Designing a small binder for EthD

How can a small protein grip a site that mixes greasy side chains, charged groups and backbone in need of hydrogen bonds? That is the problem posed by the ethyl tert-butyl ether degradation protein EthD, from an unclassified Microbacterium. Every structure and binding outcome here is computed, and none is measured.

The target sequence: MSDTEVKGLLMVQMEVAPEDVAELDAWYWEEHIPERLACPGFLSARRFQMADGSPKFVALYELDGIGALETSEYRHVIENSTARTKAVGRMATITRVEYVELHDPAPQGEPAAP

The starting binder, 69 residues long: MSEEERAQLRRLRERILNREMRNPSVKIERLEGGGARITLREGDEEVTLEIDPDEEEAWDLIDLLIAMQ

The predicted pose of the binder on its target:
Amino acid sequence: MSDTEVKGLLMVQMEVAPEDVAELDAWYWEEHIPERLACPGFLSARRFQMADGSPKFVALYELDGIGALETSEYRHVIENSTARTKAVGRMATITRVEYVELHDPAPQGEPAAP
Amino acid sequence: MSEEERAQLRRLRERILNREMRNPSVKIERLEGGGARITLREGDEEVTLEIDPDEEEAWDLIDLLIAMQ
Repeated sequence: MSDTEVKGLLMVQMEVAPEDVAELDAWYWEEHIPERLACPGFLSARRFQMADGSPKFVALYELDGIGALETSEYRHVIENSTARTKAVGRMATITRVEYVELHDPAPQGEPAAP
Repeated sequence: MSEEERAQLRRLRERILNREMRNPSVKIERLEGGGARITLREGDEEVTLEIDPDEEEAWDLIDLLIAMQ
């Protein structure tokens, strides 16, 4: 393992009206997540809903590094979004934040095994 | 939408397309009446814009921000 970029996380929160949940869910699984995972550096995608069942969701994408968001493949999909993506996005309140992975500074068990 | 707001939208769109805004915190809210409120945060800077339902130029920017998701 060379001096590669630390992993990243793309966090997207979406809140929709209750009547829109079915289309949000269908769009995510049928189109959006497959499209994102096809981009280099998108390692995995997981979705969660508020535990109380409200129509508030978070999608978490594990990234090989924040540079995954700067590839020509990612740029292409954001510049050529589908009408469905535009429609879904316009029904939602969206929050998007990018993070970098932090490491445990004290992995003493592993270094002690010379 | 004011002339100043349109100029701000054009500059914002150029910054996004030129990768000058690598990690903005973006919030898009739907308003009663069909419009939207966009809040963009980068560091200590925050911009809030309210968009009427038929403002085509502003909705092109919203579609770009949506697509970044």

In the starting model, the binder's first strand pairs with a target strand, its second helix lies against target helices, and its last residue reaches the target's sheet. Each mutant is made from the best design so far and compared with it.

Binder K27, in the first strand, rests against target T93. How does K27→E change binding?

Prediction: It leaves binding about as is, and K27 stays. The glutamate only grazes target I94 and T95, which may be why reversing the charge matters little.

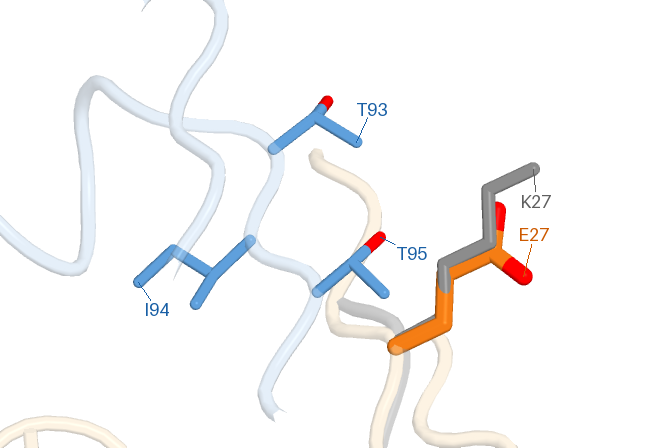
K27→E beside target T93, I94 and T95, with the old side chain gray, the new one orange and target residues blue. These views use one predicted model apiece and draw its polar contacts as dashes; a bond that most other predictions lack is treated as absent in the text.

Binder K27 leans on target T93, while loop residue D52 has no lasting target contact. How does K27→T + D52→N alter recognition?

Prediction: Recognition is essentially unchanged, and neither mutation is kept. T27 forms a hydrogen bond to target T95 without evident benefit, and N52 stays out of the interface.

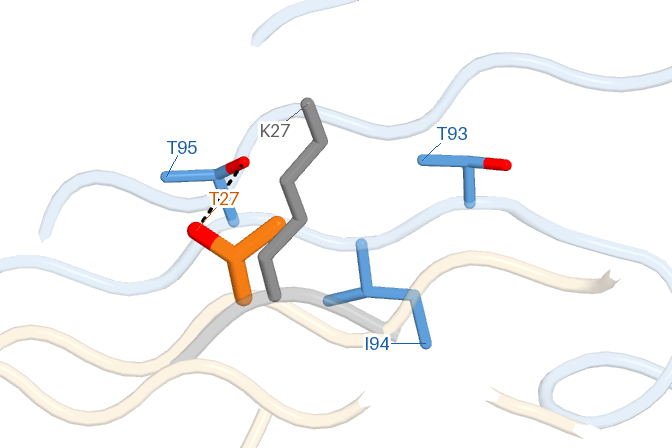
K27→T beside target T93, I94 and T95.

Binder D63, in the second helix, touches target K86 and forms a salt bridge with target R90. Should D63→E be considered a downgrade?

Prediction: No, essentially a lateral move, and D63 stays. Glutamate preserves both contacts, suggesting that either acid suits this positive patch.

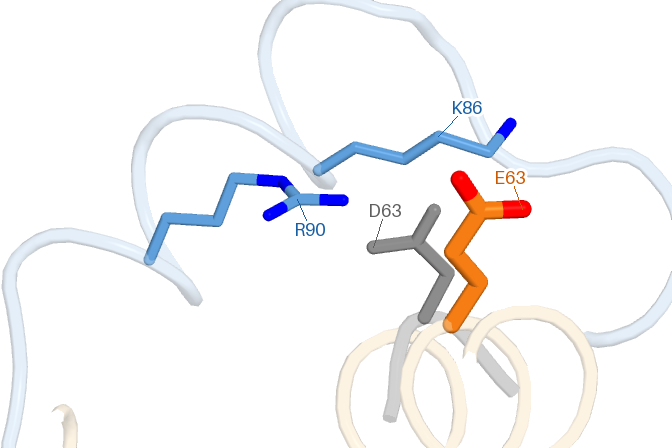
D63→E beside target K86 and R90.

Binder D63 pairs with target R90, while binder M68 lies against target R96 and hydrogen-bonds through its backbone to target Y74 and R96. Briefly, how does D63→K + M68→I change binding?

Prediction: It erodes binding severely, and both mutations are dropped. The binder cannot be placed reliably, so its new contacts are unknown. Repulsion between lysine and the positive patch is plausible, but I68 may contribute too.

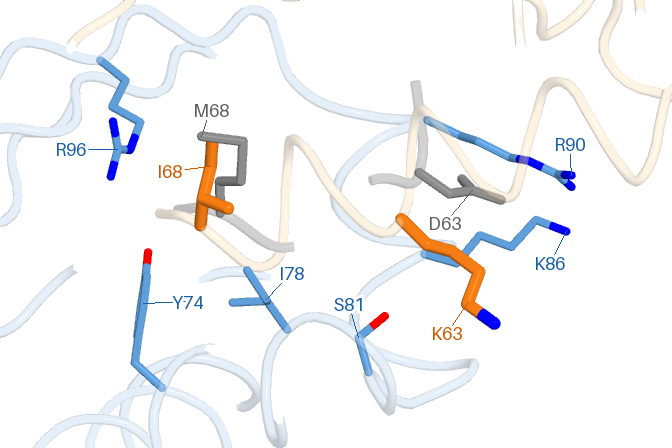
D63→K + M68→I among target Y74, K86, R90 and R96.

Binder M68 ends the second helix, contacting target Y74 and R96. How does M68→Y alter recognition?

Prediction: Recognition is about the same, and M68 stays. Tyrosine keeps those contacts, probably because the hydrogen bonds use its backbone. Elsewhere, gains such as a salt bridge from binder R30 to target D20 accompany the loss of binder Q69's bond to target H32.

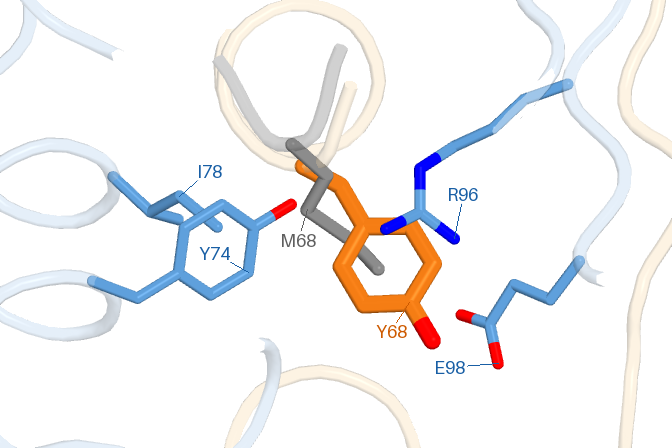
M68→Y among target Y74, I78, R96 and E98.

Binder V26 pairs backbone to backbone with target R96, and its neighbour K27 touches target T93. Is V26→I + K27→R a downgrade?

Prediction: No, a sideways step that is not kept. I26 merely brushes target I94, and R27 brushes target T93. The contacts do not explain why losing the backbone bond costs so little.

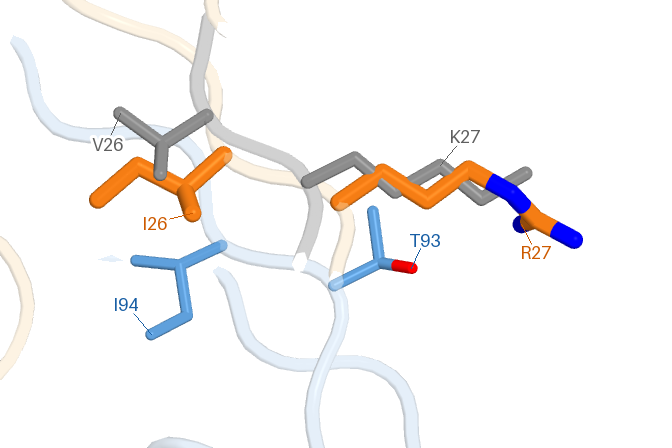
V26→I + K27→R near target T93 and I94, with the old binder overlaid on the new pose.

The binder's last residue, Q69, touches target V12, M14, I94 and R96, and its backbone bonds to target H32. In short, how does Q69→T change binding?

Prediction: It boosts binding, and T69 is carried forward. Threonine keeps the contacts with target V12, M14 and H32 but no longer presses on I94 or R96. A shorter side chain may fit this spot more comfortably.

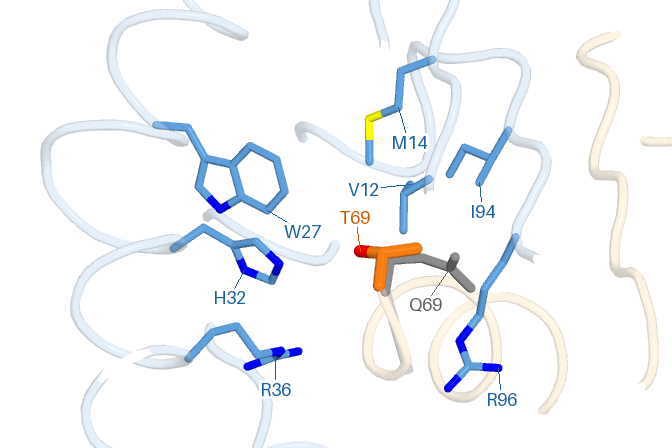
Q69→T among target V12, M14, H32, I94 and R96.

Binder loop residue R22 grazes target E70, and binder D63 meets target K86 and R90. How does R22→P + D63→K alter recognition?

Prediction: Recognition worsens greatly, and the pair is discarded. No dependable binding arrangement emerges. Both mutants carrying K63 fare this way, which points to charge repulsion, although neither tests it alone.

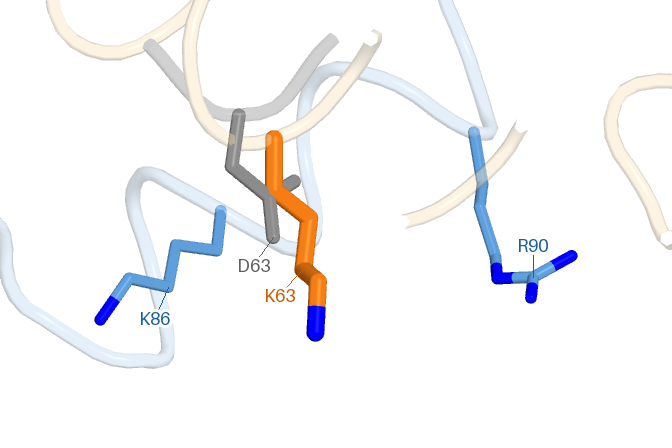
D63→K beside target K86 and R90.

Binder T69 nestles against target V12 and M14 and bonds to target H32. Would T69→L count as a downgrade?

Prediction: Yes, a downgrade, so T69 stays. Leucine keeps these contacts and reaches target I94 and R96, as glutamine does. Both longer residues trail threonine, suggesting that size matters more here than greasiness.

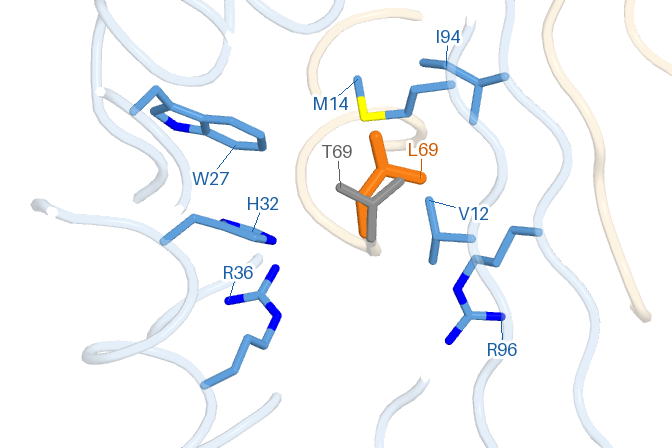
T69→L among target V12, M14, H32, I94 and R96.

Binder loop residue R19 forms salt bridges with target E70 and E98 but sits near the positive target R96. Binder K27 now only skims target T93, I94 and T95. What does R19→G + K27→E do to binding?

Prediction: It boosts binding greatly, and both mutations are kept. G19 brushes target R75, and E27 brushes target I94 and T95. Binder N23 and R30 gain hydrogen bonds to target E98 and T93 respectively, and binder V26 settles against target R96. Since K27→E alone is neutral in the starting design, glycine is the likelier cause, perhaps relieving repulsion or letting the loop bend more freely.

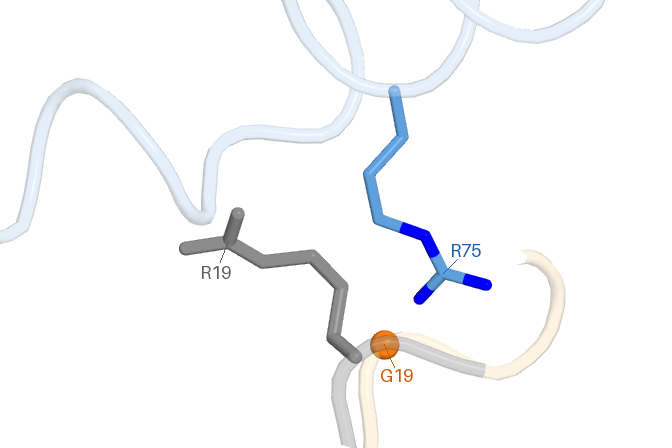
R19→G near target R75, with the old binder overlaid on the new pose.

Binder S25, in the first strand, lightly touches target R96 and V97. How does S25→K alter recognition?

Prediction: Recognition worsens, and S25 stays. Lysine lies against target V97, and binder L64 gains contact with target I78. These added contacts do not explain the decline.

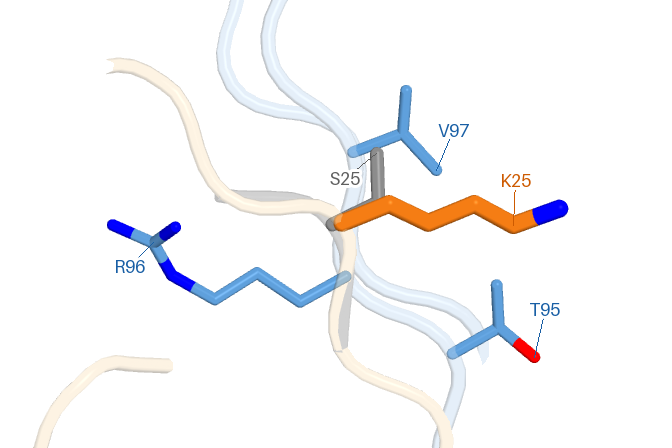
S25→K beside target T95, R96 and V97.

Binder Q8, in the first helix, has no stable target contact, while I66, in the second, rests on target T85, G89 and R90. Is Q8→I + I66→V a step down?

Prediction: No, an upgrade, and both are carried forward. I8 remains outside the interface, while V66 touches target T85, G89 and I94. Binder R30 comes to rest on target R90, and binder T69 adds a hydrogen bond to target H32. The smaller valine may seat the helix better, though its effect cannot be separated from that of I8.

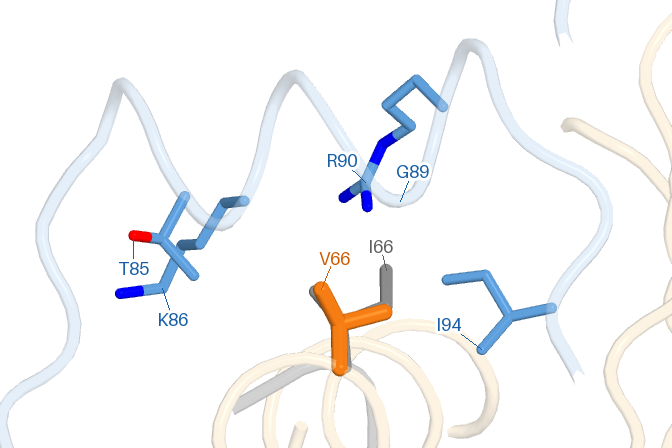
I66→V among target T85, G89, R90 and I94.

Binder I16, in the first helix, has no regular target partner, and binder S25 skims target R96 and V97. Put briefly, how does I16→Q + S25→I change binding?

Prediction: It erodes binding, and neither is kept. Q16 bonds through its backbone to target R75, and I25 meets target V97. However, binder L17 loses target E79, and binder V66 loses target T85 and I94, so the local gains may come at the expense of the wider fit.

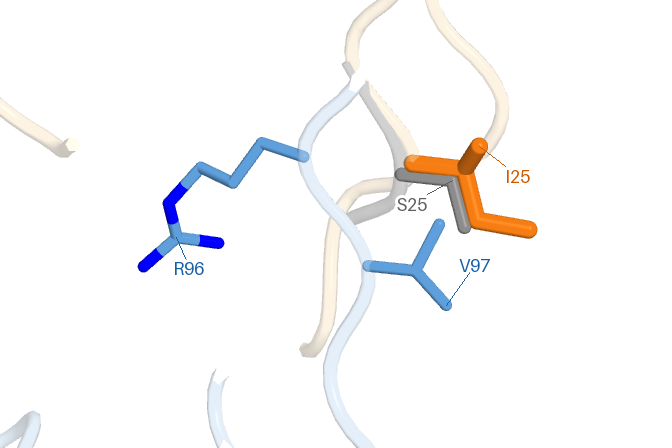
S25→I beside target R96 and V97.

Binder E27 grazes target I94 and T95. Binder A67, in the second helix, touches target I78 and bonds through its backbone to target R36. How does E27→N + A67→Y alter recognition?

Prediction: Recognition worsens sharply, and both are dropped. N27 hydrogen-bonds to target T95, while Y67 keeps the backbone bond but trades target I78 for S81. Binder L17 and V66 lose their hold on target E79 and T85 respectively. Position 27 tolerates other changes, so tyrosine's bulk is the likelier, though unproven, cause.

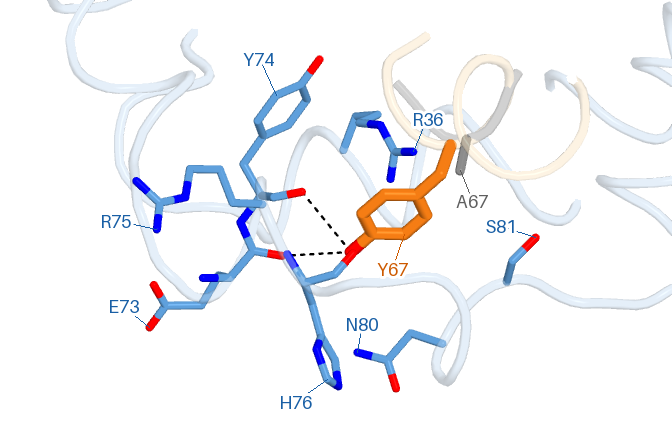
A67→Y among target R36, Y74, R75 and S81.

Binder S25 still brushes target R96 and V97. With I8 and V66 now in the binder, should S25→K be considered a downgrade?

Prediction: No, essentially a lateral move, and S25 stays. Lysine again rests on target V97. Its earlier penalty may depend on the surrounding design or reflect variation between predictions.

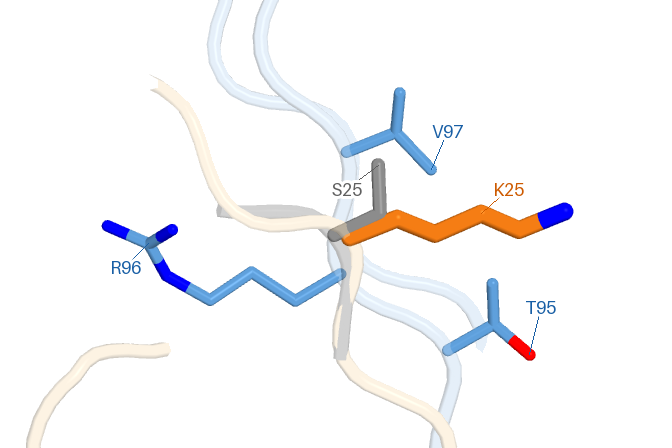
S25→K beside target T95, R96 and V97.

Binder N18, in the first helix, grazes target R75, and binder loop residue P24 grazes target R96 and E98. How, does N18→W + P24→D change binding?

Prediction: It erodes binding, and the pair is set aside. W18 finds no lasting partner. D24 pairs its backbone with that of target E98 but brings two negative charges together, and binder N23 loses its bond to that glutamate. Repulsion or the loss of proline's rigidity could be responsible, as could the tryptophan.

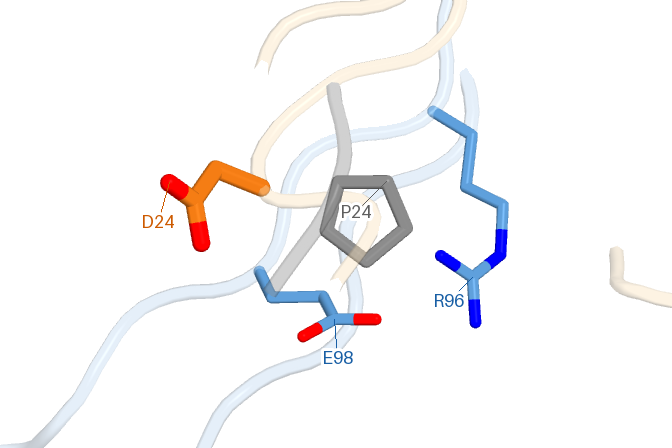
P24→D beside target R96 and E98.

Binder M21 sits in a loop with no persistent target contact. How does M21→L alter recognition?

Prediction: Recognition is effectively unchanged, and M21 stays. Binder V26 no longer leans on target R96, but leucine itself remains clear of the target, which probably accounts for the tolerance.

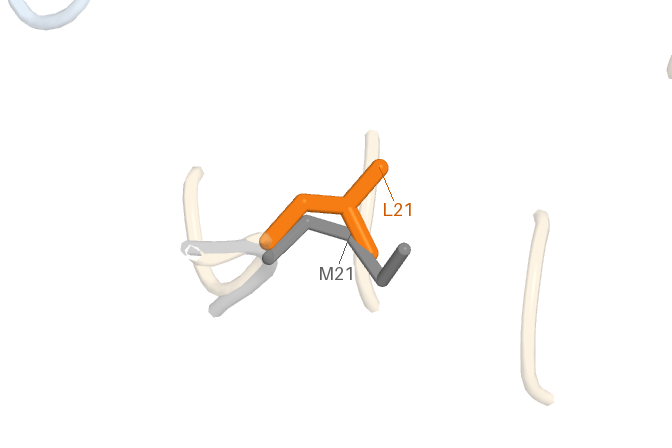
M21→L, with no target residue near enough to draw.

Binder D63 meets target K86 and R90, and binder V66 sits against target T85, G89 and I94. Is D63→N + V66→S a downgrade from the best design so far?

Prediction: Yes, a downgrade, and neither is kept. N63 still touches target K86 but offers R90 a hydrogen bond in place of a salt bridge. S66 scarcely reaches target G89 and I94. Lost charge attraction, lost nonpolar contact or both could explain the result.

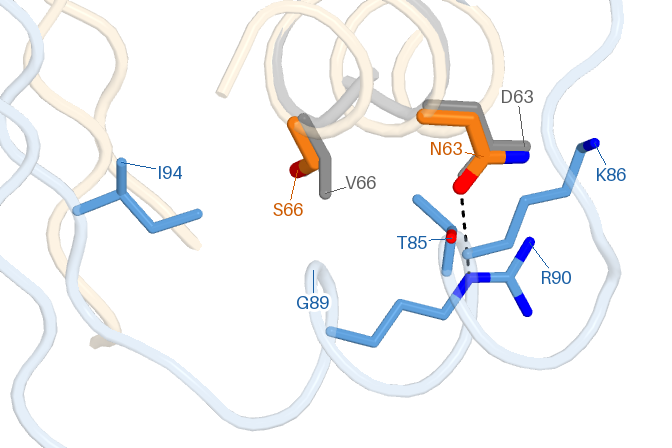
D63→N + V66→S among target T85, K86, G89, R90 and I94.

Binder L17, in the first helix, touches target E79 and bonds through its backbone to target R75. Binder P24 skims target R96 and E98. What does L17→M + P24→L do to binding?

Prediction: It erodes binding, and both are dropped. M17 preserves leucine's contacts, and L24 gains a backbone bond to target R96, but binder N23 loses its bond to target E98. Both mutants that replace P24 lose this bond, hinting that proline shapes the loop, though neither isolates it.

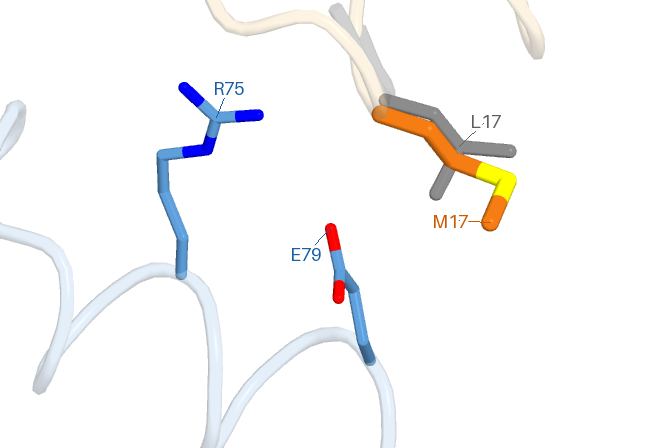
L17→M beside target R75 and E79.

The best design overall carries Q8→I + R19→G + K27→E + I66→V + Q69→T. It is predicted to bind far better than the starting design, with a confidently modelled interface.

Its sequence: MSEEERAILRRLRERILNGEMRNPSVEIERLEGGGARITLREGDEEVTLEIDPDEEEAWDLIDLLVAMT

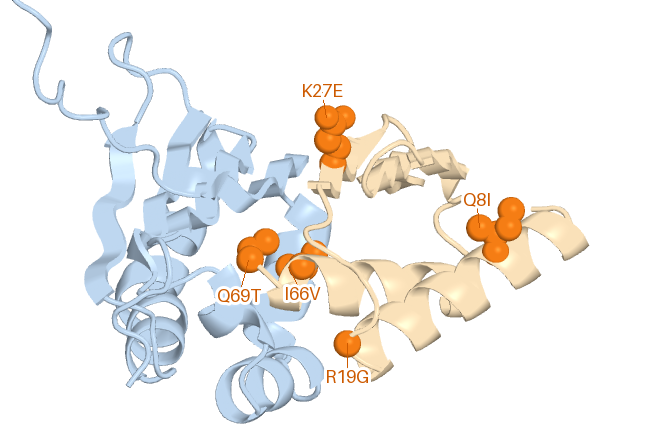
The final complex, with the target pale blue, the binder pale orange and side chains that differ from the start as orange spheres.

What does this target want from a binder? The predictions favor a paired strand working together with a closely seated helix. Binder V26 and I28 pair their backbones with target R96 and I94 and lay nonpolar side chains against them, while binder R30 grips the target from R90 to T93. Nearby, binder L17 meets target R75 and E79, and binder N23 bonds to target E98. The loop between them appears to do best with glycine at 19, followed further on by proline at 24.

On the binder's second helix, W59 rests on target R90, and the predictions favor an acid at 63 facing target K86 and R90. They also favor compact nonpolar residues at 66 and 67, and a short threonine at 69 against target V12, M14 and H32. Binder position 27 is permissive, and 68 accepts methionine or tyrosine.

The models argue against longer side chains at binder position 69 and show no gain from enlarging S25. Evidence from paired mutations also counts against lysine at 63, tyrosine at 67, replacing P24, and giving up the charge at 63 along with the nonpolar contact at 66. An added contact is a poor guide to predicted binding unless the rest of the interface is weighed with it.